Q: The target is an Lrp/AsnC family transcriptional regulator from Actinomycetes, possibly just one domain of it, and the design is a 69-residue minibinder.

Target sequence: MESLDQAALDQIDRAILALLQRDGRLTGAEVGRRVGLSQPAASARIQRLEKNGVITGYRAVVDPAALGLNIHAVVRLRTTHAQLARALDFASRTSEITSTLRVTGEDCLIFDVHCPQAGRLEEVVDALARYGPVTTSLVLRAYPGKPLAEATPSASRRKTPTPP

Starting binder sequence: HLTEAQKQTIRLLMIIAVNDYRANARFYRAEIGKLPDKDGPEGQAHRREIAKHERKMERLLRAYNRMLQ

Where is the site?

A: It spans a helical stretch of the target from Ala118 to Tyr131, a loop at Gly132 and Pro133, and the strand running through Val134, Thr135, Thr136 and Leu138, with Ile71 and Leu140 nearby. The binder meets it with its first helix. All structures and binding effects here are computed, and however plausible, none is measured.

Q: The first step makes H53A and L60E in the binder's second helix, where neither residue has a steady target contact. What happens?

A: The predicted effect is positive, and this becomes the parent sequence. Ala53 and Glu60 also stay clear of the target, so contacts don't explain the gain. Alanine favors helices and glutamate suits exposed surfaces, so either might help the binder's own fold.

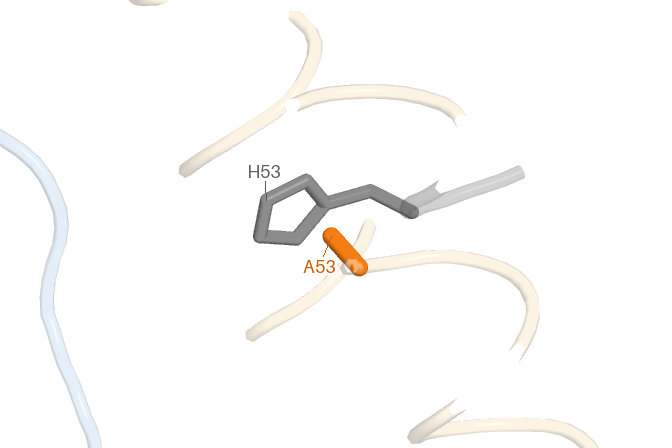
The binder's H53A, with old side chain gray and new orange; target residues, blue in these close-ups, are too distant to appear. The close-ups each come from a single predicted structure, whose polar contacts are dashed; a bond that most other predictions lack is treated as absent in the text.

Q: Next come L12S, L13R, N24L and R26K. Both leucines rest against the target's Leu138, Leu12 also against Ile71. Asn24 touches Pro133 and hydrogen-bonds to the Val134 backbone, while Arg26 forms a salt bridge with Asp126.

A: Predicted binding is much weaker, and the binder cannot be placed reliably. Polar side chains probably suit the hydrophobic patch badly, and leucine cannot replace Asn24's hydrogen bond, but the mutations can't be judged separately.

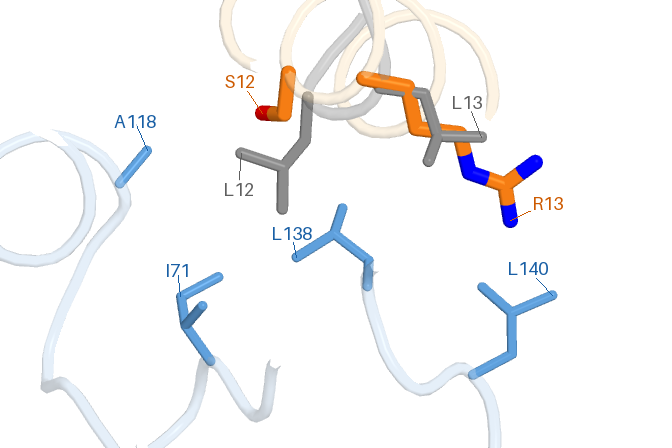
L12S and L13R near the target's Ile71, Ala118, Leu138 and Leu140.

Q: What about F27L with K56R? Phe27 lies against the target's Gly132 and Pro133, and Lys56 only grazes Thr135.

A: This is a far poorer predicted binder. Both new residues keep the same partners, so the contacts give no clear reason. A flat ring may cover the glycine-proline loop better than leucine does, though K56R could contribute.

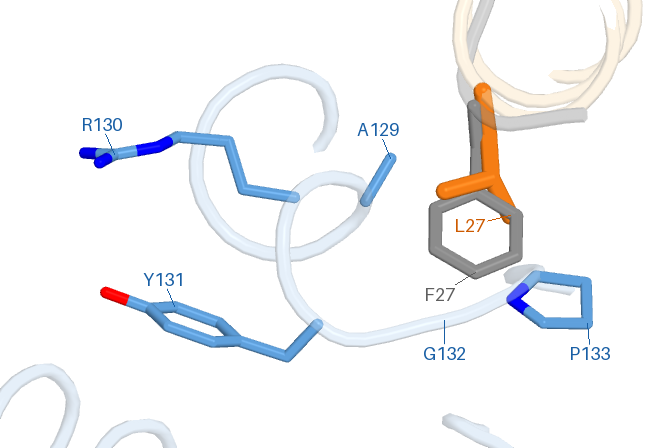
F27L beside the target's Ala129 to Pro133.

Q: Now L13F, A23E, R26Y and Y28N. Leu13 touches the target's Leu138, Ala23 brushes Asp126 and Ala129, Arg26 pairs with Asp126, and Tyr28 meets Pro133 and hydrogen-bonds to Arg78.

A: The predicted effect is strongly negative, with no trustworthy arrangement of the complex. Removing a positive charge and adding a negative one near Asp126 plausibly causes repulsion, and the other mutations may add to the damage.

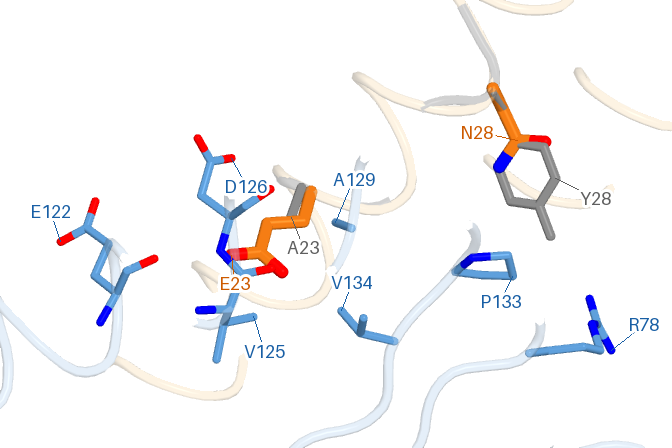
A23E and Y28N overlaid on the parent's pose, near the target's Arg78, Asp126, Ala129 and Pro133.

Q: How does F27Y fare alone, adding a hydroxyl to the ring that covers the target's Gly132 and Pro133?

A: Predicted binding is much weaker. Tyr27 keeps those contacts and reaches Arg130, and the binder's Asp20 gains Val134, but its Tyr28 loses Pro133. The longer side chain may shift how this particular sequence sits on the loop.

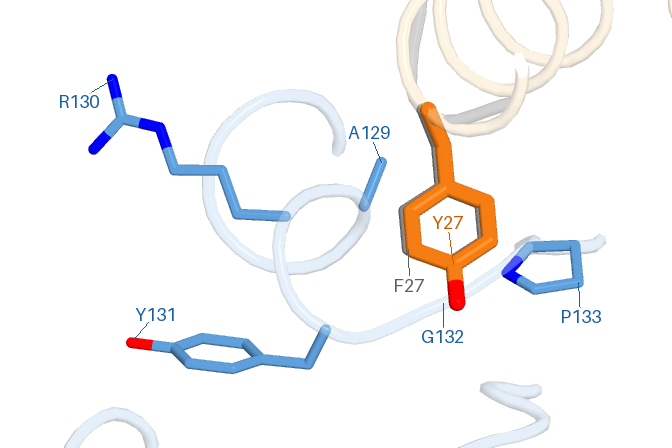
F27Y with the target's Arg130, Gly132 and Pro133.

Q: The next step combines L12M, I16A, R26Y and F27L. Leu12 touches the target's Ile71 and Leu138, and Ile16 nestles among Leu121, Thr136 and Leu138. Arg26 holds Asp126, and Phe27 covers the loop.

A: The result is a far poorer predicted binder, whose position is uncertain. Alanine probably leaves a hollow where Ile16 was, and tyrosine cannot form the salt bridge, though neither is tested alone here.

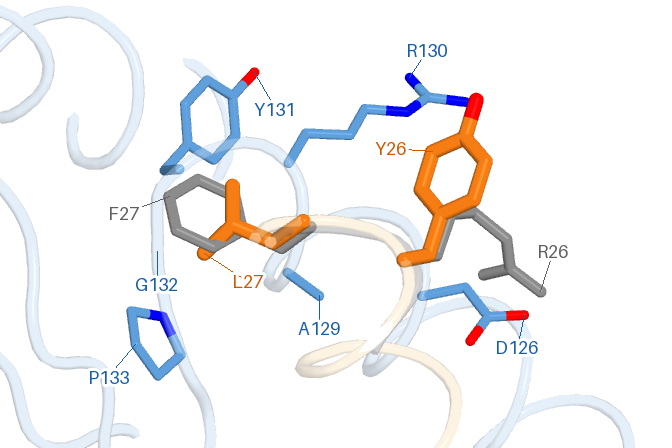
F27L and R26Y near the target's Asp126, Gly132 and Pro133.

Q: And M14K, F27Y, A53H and E58Q? Only Phe27 has steady target contacts, at Gly132 and Pro133.

A: The predicted effect is negative. Tyr27 again adds Arg130 and Asp20 adds Val134, while the other new residues stay off the target. The loss is smaller than with F27Y alone, which the contacts don't clearly explain.

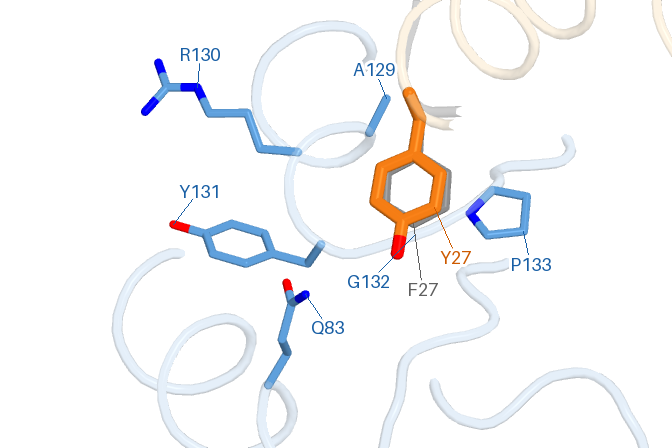
F27Y among the target's Gln83, Arg130, Gly132 and Pro133.

Q: Then L12D, D20S, R26H and K56I. Asp20 lies against the target's Thr135 and Thr136, hydrogen-bonding to the latter's backbone and side chain. Leu12 touches Ile71 and Leu138, Arg26 pairs with Asp126, and Lys56 skims Thr135.

A: Predicted binding is much weaker, and no dependable pose emerges. Several causes are possible: a charge enters the hydrophobic patch, serine may be too short to reach Thr136, and mostly neutral histidine is a poor substitute for arginine.

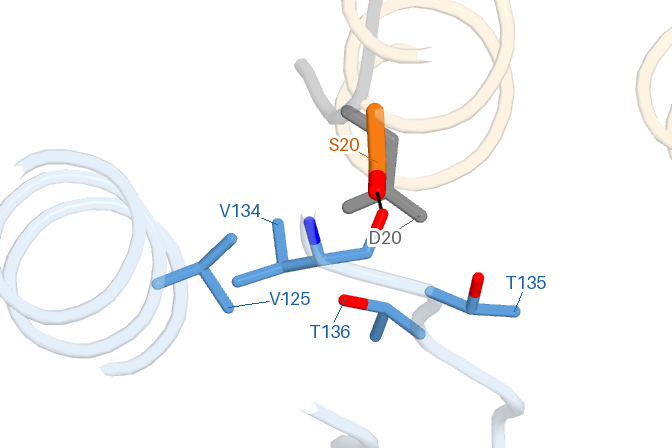
D20S facing the target's Val125, Val134, Thr135 and Thr136.

Q: What does A30R do? Ala30 has no lasting contact with the target.

A: The predicted effect is strongly negative. Yet Arg30 hydrogen-bonds to the target's Ala129 backbone, the binder's Arg22 pairs with Glu122, and Asp20 gains Val134. These contacts don't account for the loss, and show that extra contacts need not improve a design.

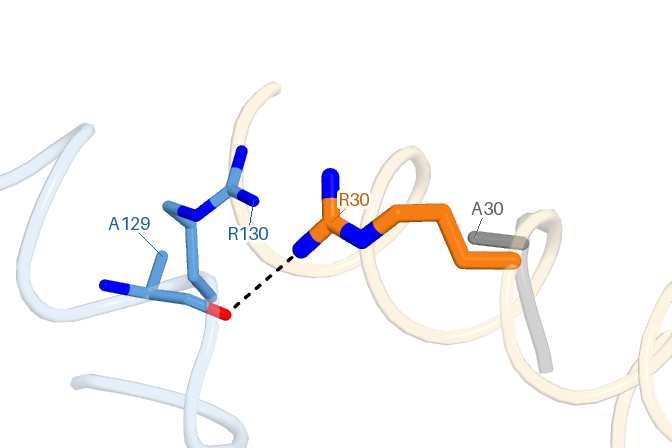
A30R next to the target's Ala129 and Arg130.

Q: R26N changes only the residue that forms a salt bridge with the target's Asp126. What follows?

A: It makes a far poorer predicted binder. Asn26 has no steady target contact, and Tyr28 loses Pro133. The binder's Arg22 pairs with Glu122 and Asp126 and Asp20 gains Val134, without making up the loss. Position 26 seems to need a long, positive side chain.

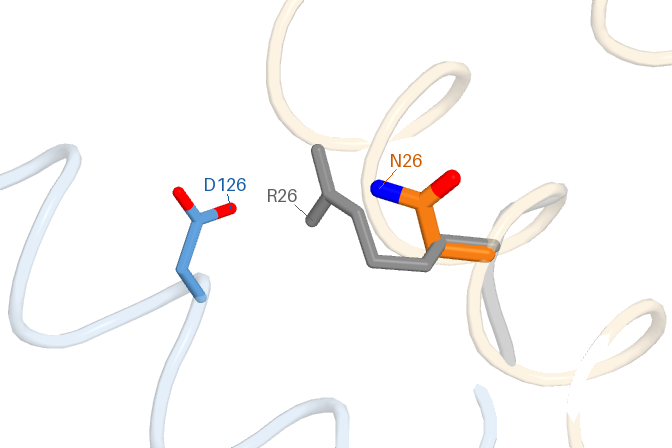
R26N opposite the target's Asp126.

Q: How about I15A? Ile15 is in the first helix, with no steady target contact.

A: Predicted binding is stronger, and I15A joins the parent sequence. Ala15 makes no steady contact either, so any benefit is probably indirect, perhaps from alanine stabilizing the helix that carries the interface.

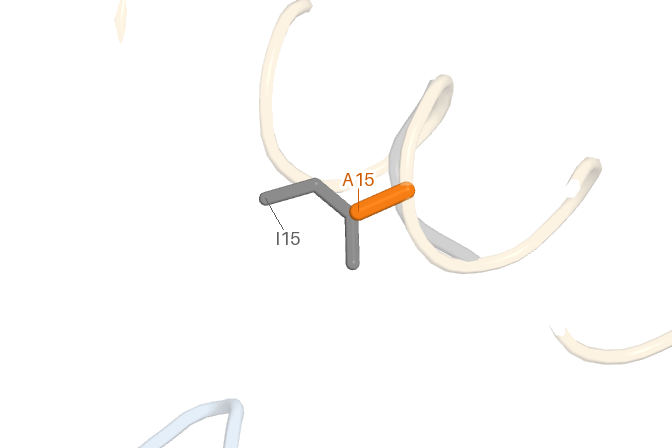
I15A, with no target residue close enough to draw.

Q: Next are T9A, L12F, D20N and F27L. Thr9 brushes the target's Leu138 and Leu140, and Leu12 now touches Ile71, Ala118 and Leu138. Asp20 hydrogen-bonds to Thr136, and Phe27 spans Arg130, Gly132 and Pro133.

A: The predicted effect is strongly negative, leaving the binder's placement unresolved. Phenylalanine may crowd the patch, and asparagine swaps a hydrogen-bond acceptor for a donor. F27L also appears in earlier losses, but never alone.

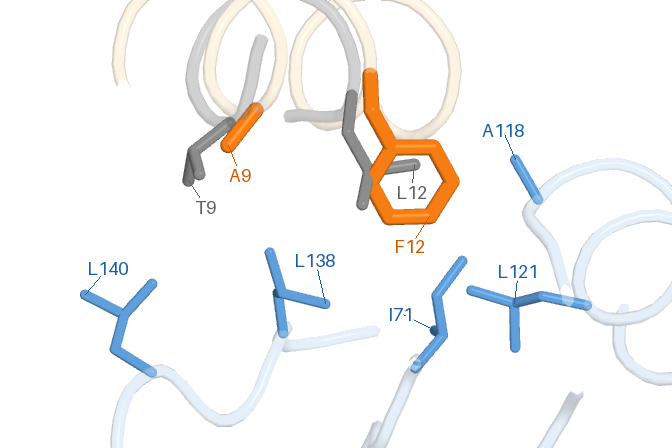
L12F and T9A overlaid on the parent's pose, near the target's Ile71, Ala118, Leu138 and Leu140.

Q: What of R11Y with A30R? Neither original residue holds a steady target contact.

A: Predicted binding is weaker. Tyr11 stays away from the target, and Arg30 only grazes Ala129 and Arg130. Asp20 gains Val134, but the binder's Glu49 loses a salt bridge to the target's Arg78, which may be part of the cost.

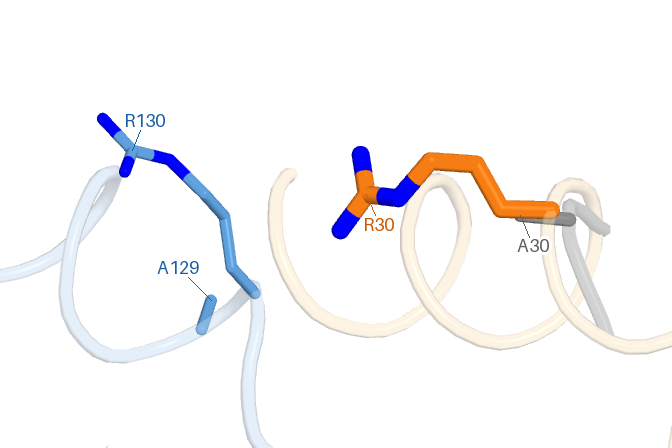
A30R close to the target's Ala129 and Arg130.

Q: D20Y replaces the aspartate that touches the target's Thr135 and hydrogen-bonds to Thr136. How does it come out?

A: It is a far poorer predicted binder, with no reliable docking. A bulky ring probably cannot fit against the strand or reproduce the carboxylate's hydrogen bonds.

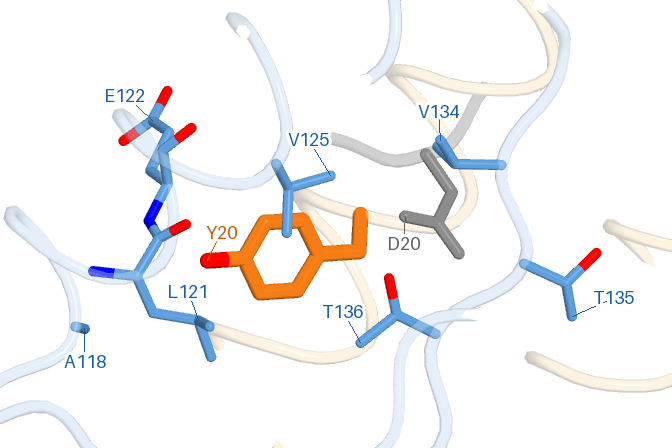
D20Y near the target's Leu121, Val125, Val134, Thr135 and Thr136.

Q: Now F27Y and A30R together. Phe27 touches the target's Arg130, Gly132 and Pro133, while Ala30 has no steady partner.

A: The predicted effect is about neutral, so the parent sequence stays. Tyr27 keeps the same neighbors, and Arg30 lightly touches Ala129 and Arg130. Each alone costs a great deal in the earlier parent, so they may accommodate each other, or Ala15 may make them more tolerable.

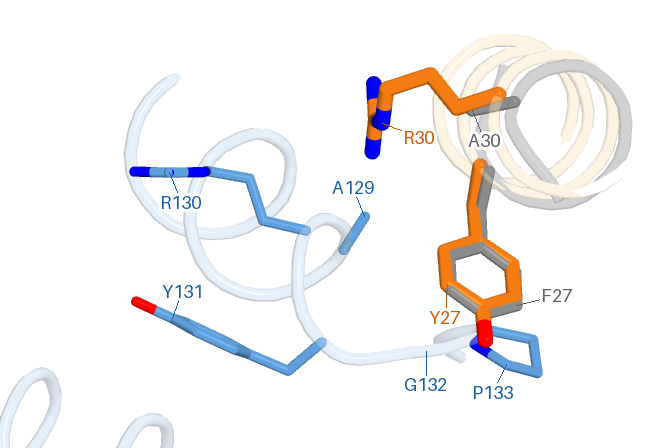
F27Y and A30R along the target's Ala129 to Pro133.

Q: And D20L, again at the residue that touches the target's Thr135 and hydrogen-bonds to Thr136?

A: Predicted binding is much weaker, and the model cannot settle the binder's position. Leucine is much nearer aspartate's size than tyrosine is, but has no polar group. This suggests that the hydrogen bonds to the strand matter, beyond simply fitting the space.

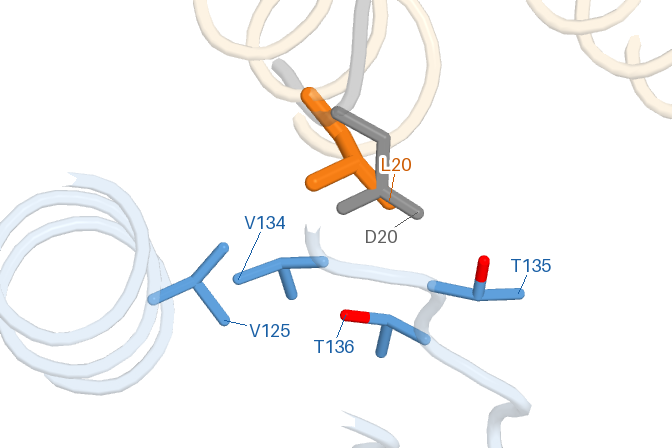
D20L beside the target's Val125, Val134, Thr135 and Thr136.

Q: Take A5E, A23V, F27Y and A30R. Ala5 and Ala30 lack steady contacts, Ala23 skims the target's Asp126 and Ala129, and Phe27 covers Arg130, Gly132 and Pro133.

A: This is a better predicted binder, and all four mutations enter the parent sequence. Val23 sits firmly against Asp126 and Ala129, Tyr27 keeps Gly132 and Pro133, and Arg30 hydrogen-bonds to the Arg130 backbone. The binder's Arg22 also pairs with Asp126. Since F27Y with A30R is neutral, the gain appears to need A5E, A23V or both. Valine filling a gap is plausible, as Glu5 stays off the target, but neither is isolated.

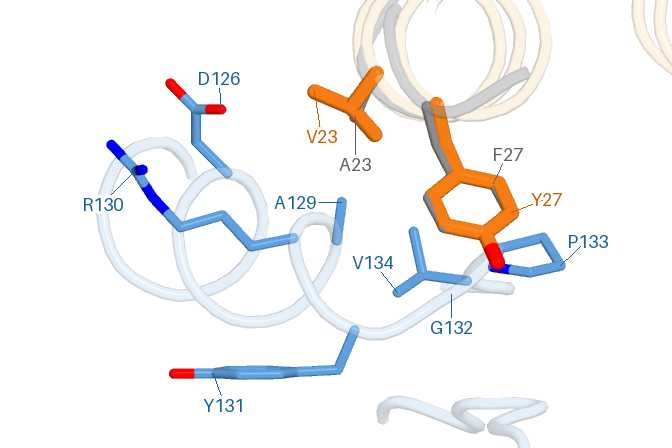
F27Y and A23V with the target's Asp126, Ala129, Gly132 and Pro133.

Q: V23L enlarges the side chain resting on the target's Asp126 and Ala129. What is the result?

A: The predicted effect is negative. Leu23 adds Val125, but the binder's Ile16 loses Leu121 and its Asn19 loses Glu122. The longer side chain probably props the helix away from the target.

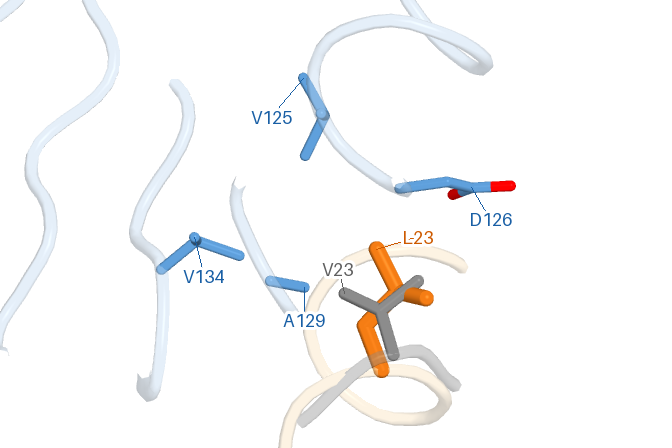
V23L near the target's Val125, Asp126, Ala129 and Val134.

Q: Which design is best overall?

A: The one carrying A5E, I15A, A23V, F27Y, A30R, H53A and L60E. Its predicted binding is much stronger than the starting design's, and its interface is modelled with confidence.

Final binder sequence: HLTEEQKQTIRLLMAIAVNDYRVNARYYRREIGKLPDKDGPEGQAHRREIAKAERKMERELRAYNRMLQ

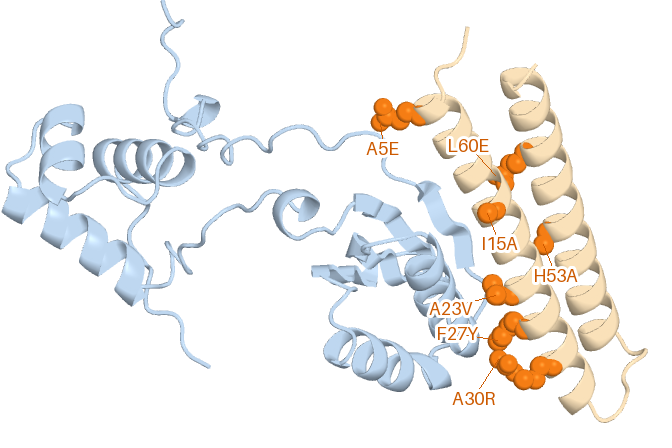
The whole final complex, with the target pale blue, the binder pale orange and side chains that differ from the start as orange spheres.

Q: What does this target want from a binder?

A: The predictions favor a helix anchored by Asp20, which hydrogen-bonds to the target's Thr136, and Arg26, which pairs with Asp126 alongside the binder's Arg22. Single mutations support Asp20 and Arg26 most directly. The favored design also sets hydrophobic Leu12, Leu13 and Ile16 around the target's Leu138, and Asn24 against the Val134 backbone, though these are only changed in groups.

Position 23 appears to suit a compact side chain such as valine, and position 27 an aromatic ring over the target's Gly132 and Pro133. Tyr27 and Arg30 are favored only in combination with other mutations, and alanine is preferred to isoleucine at 15, away from the interface.

The predictions argue against bulky or nonpolar residues at 20, losing the arginine at 26, leucine at 23 and, more tentatively, polar residues facing Leu138. A new contact is worth little if it unsettles those already holding the helix in place.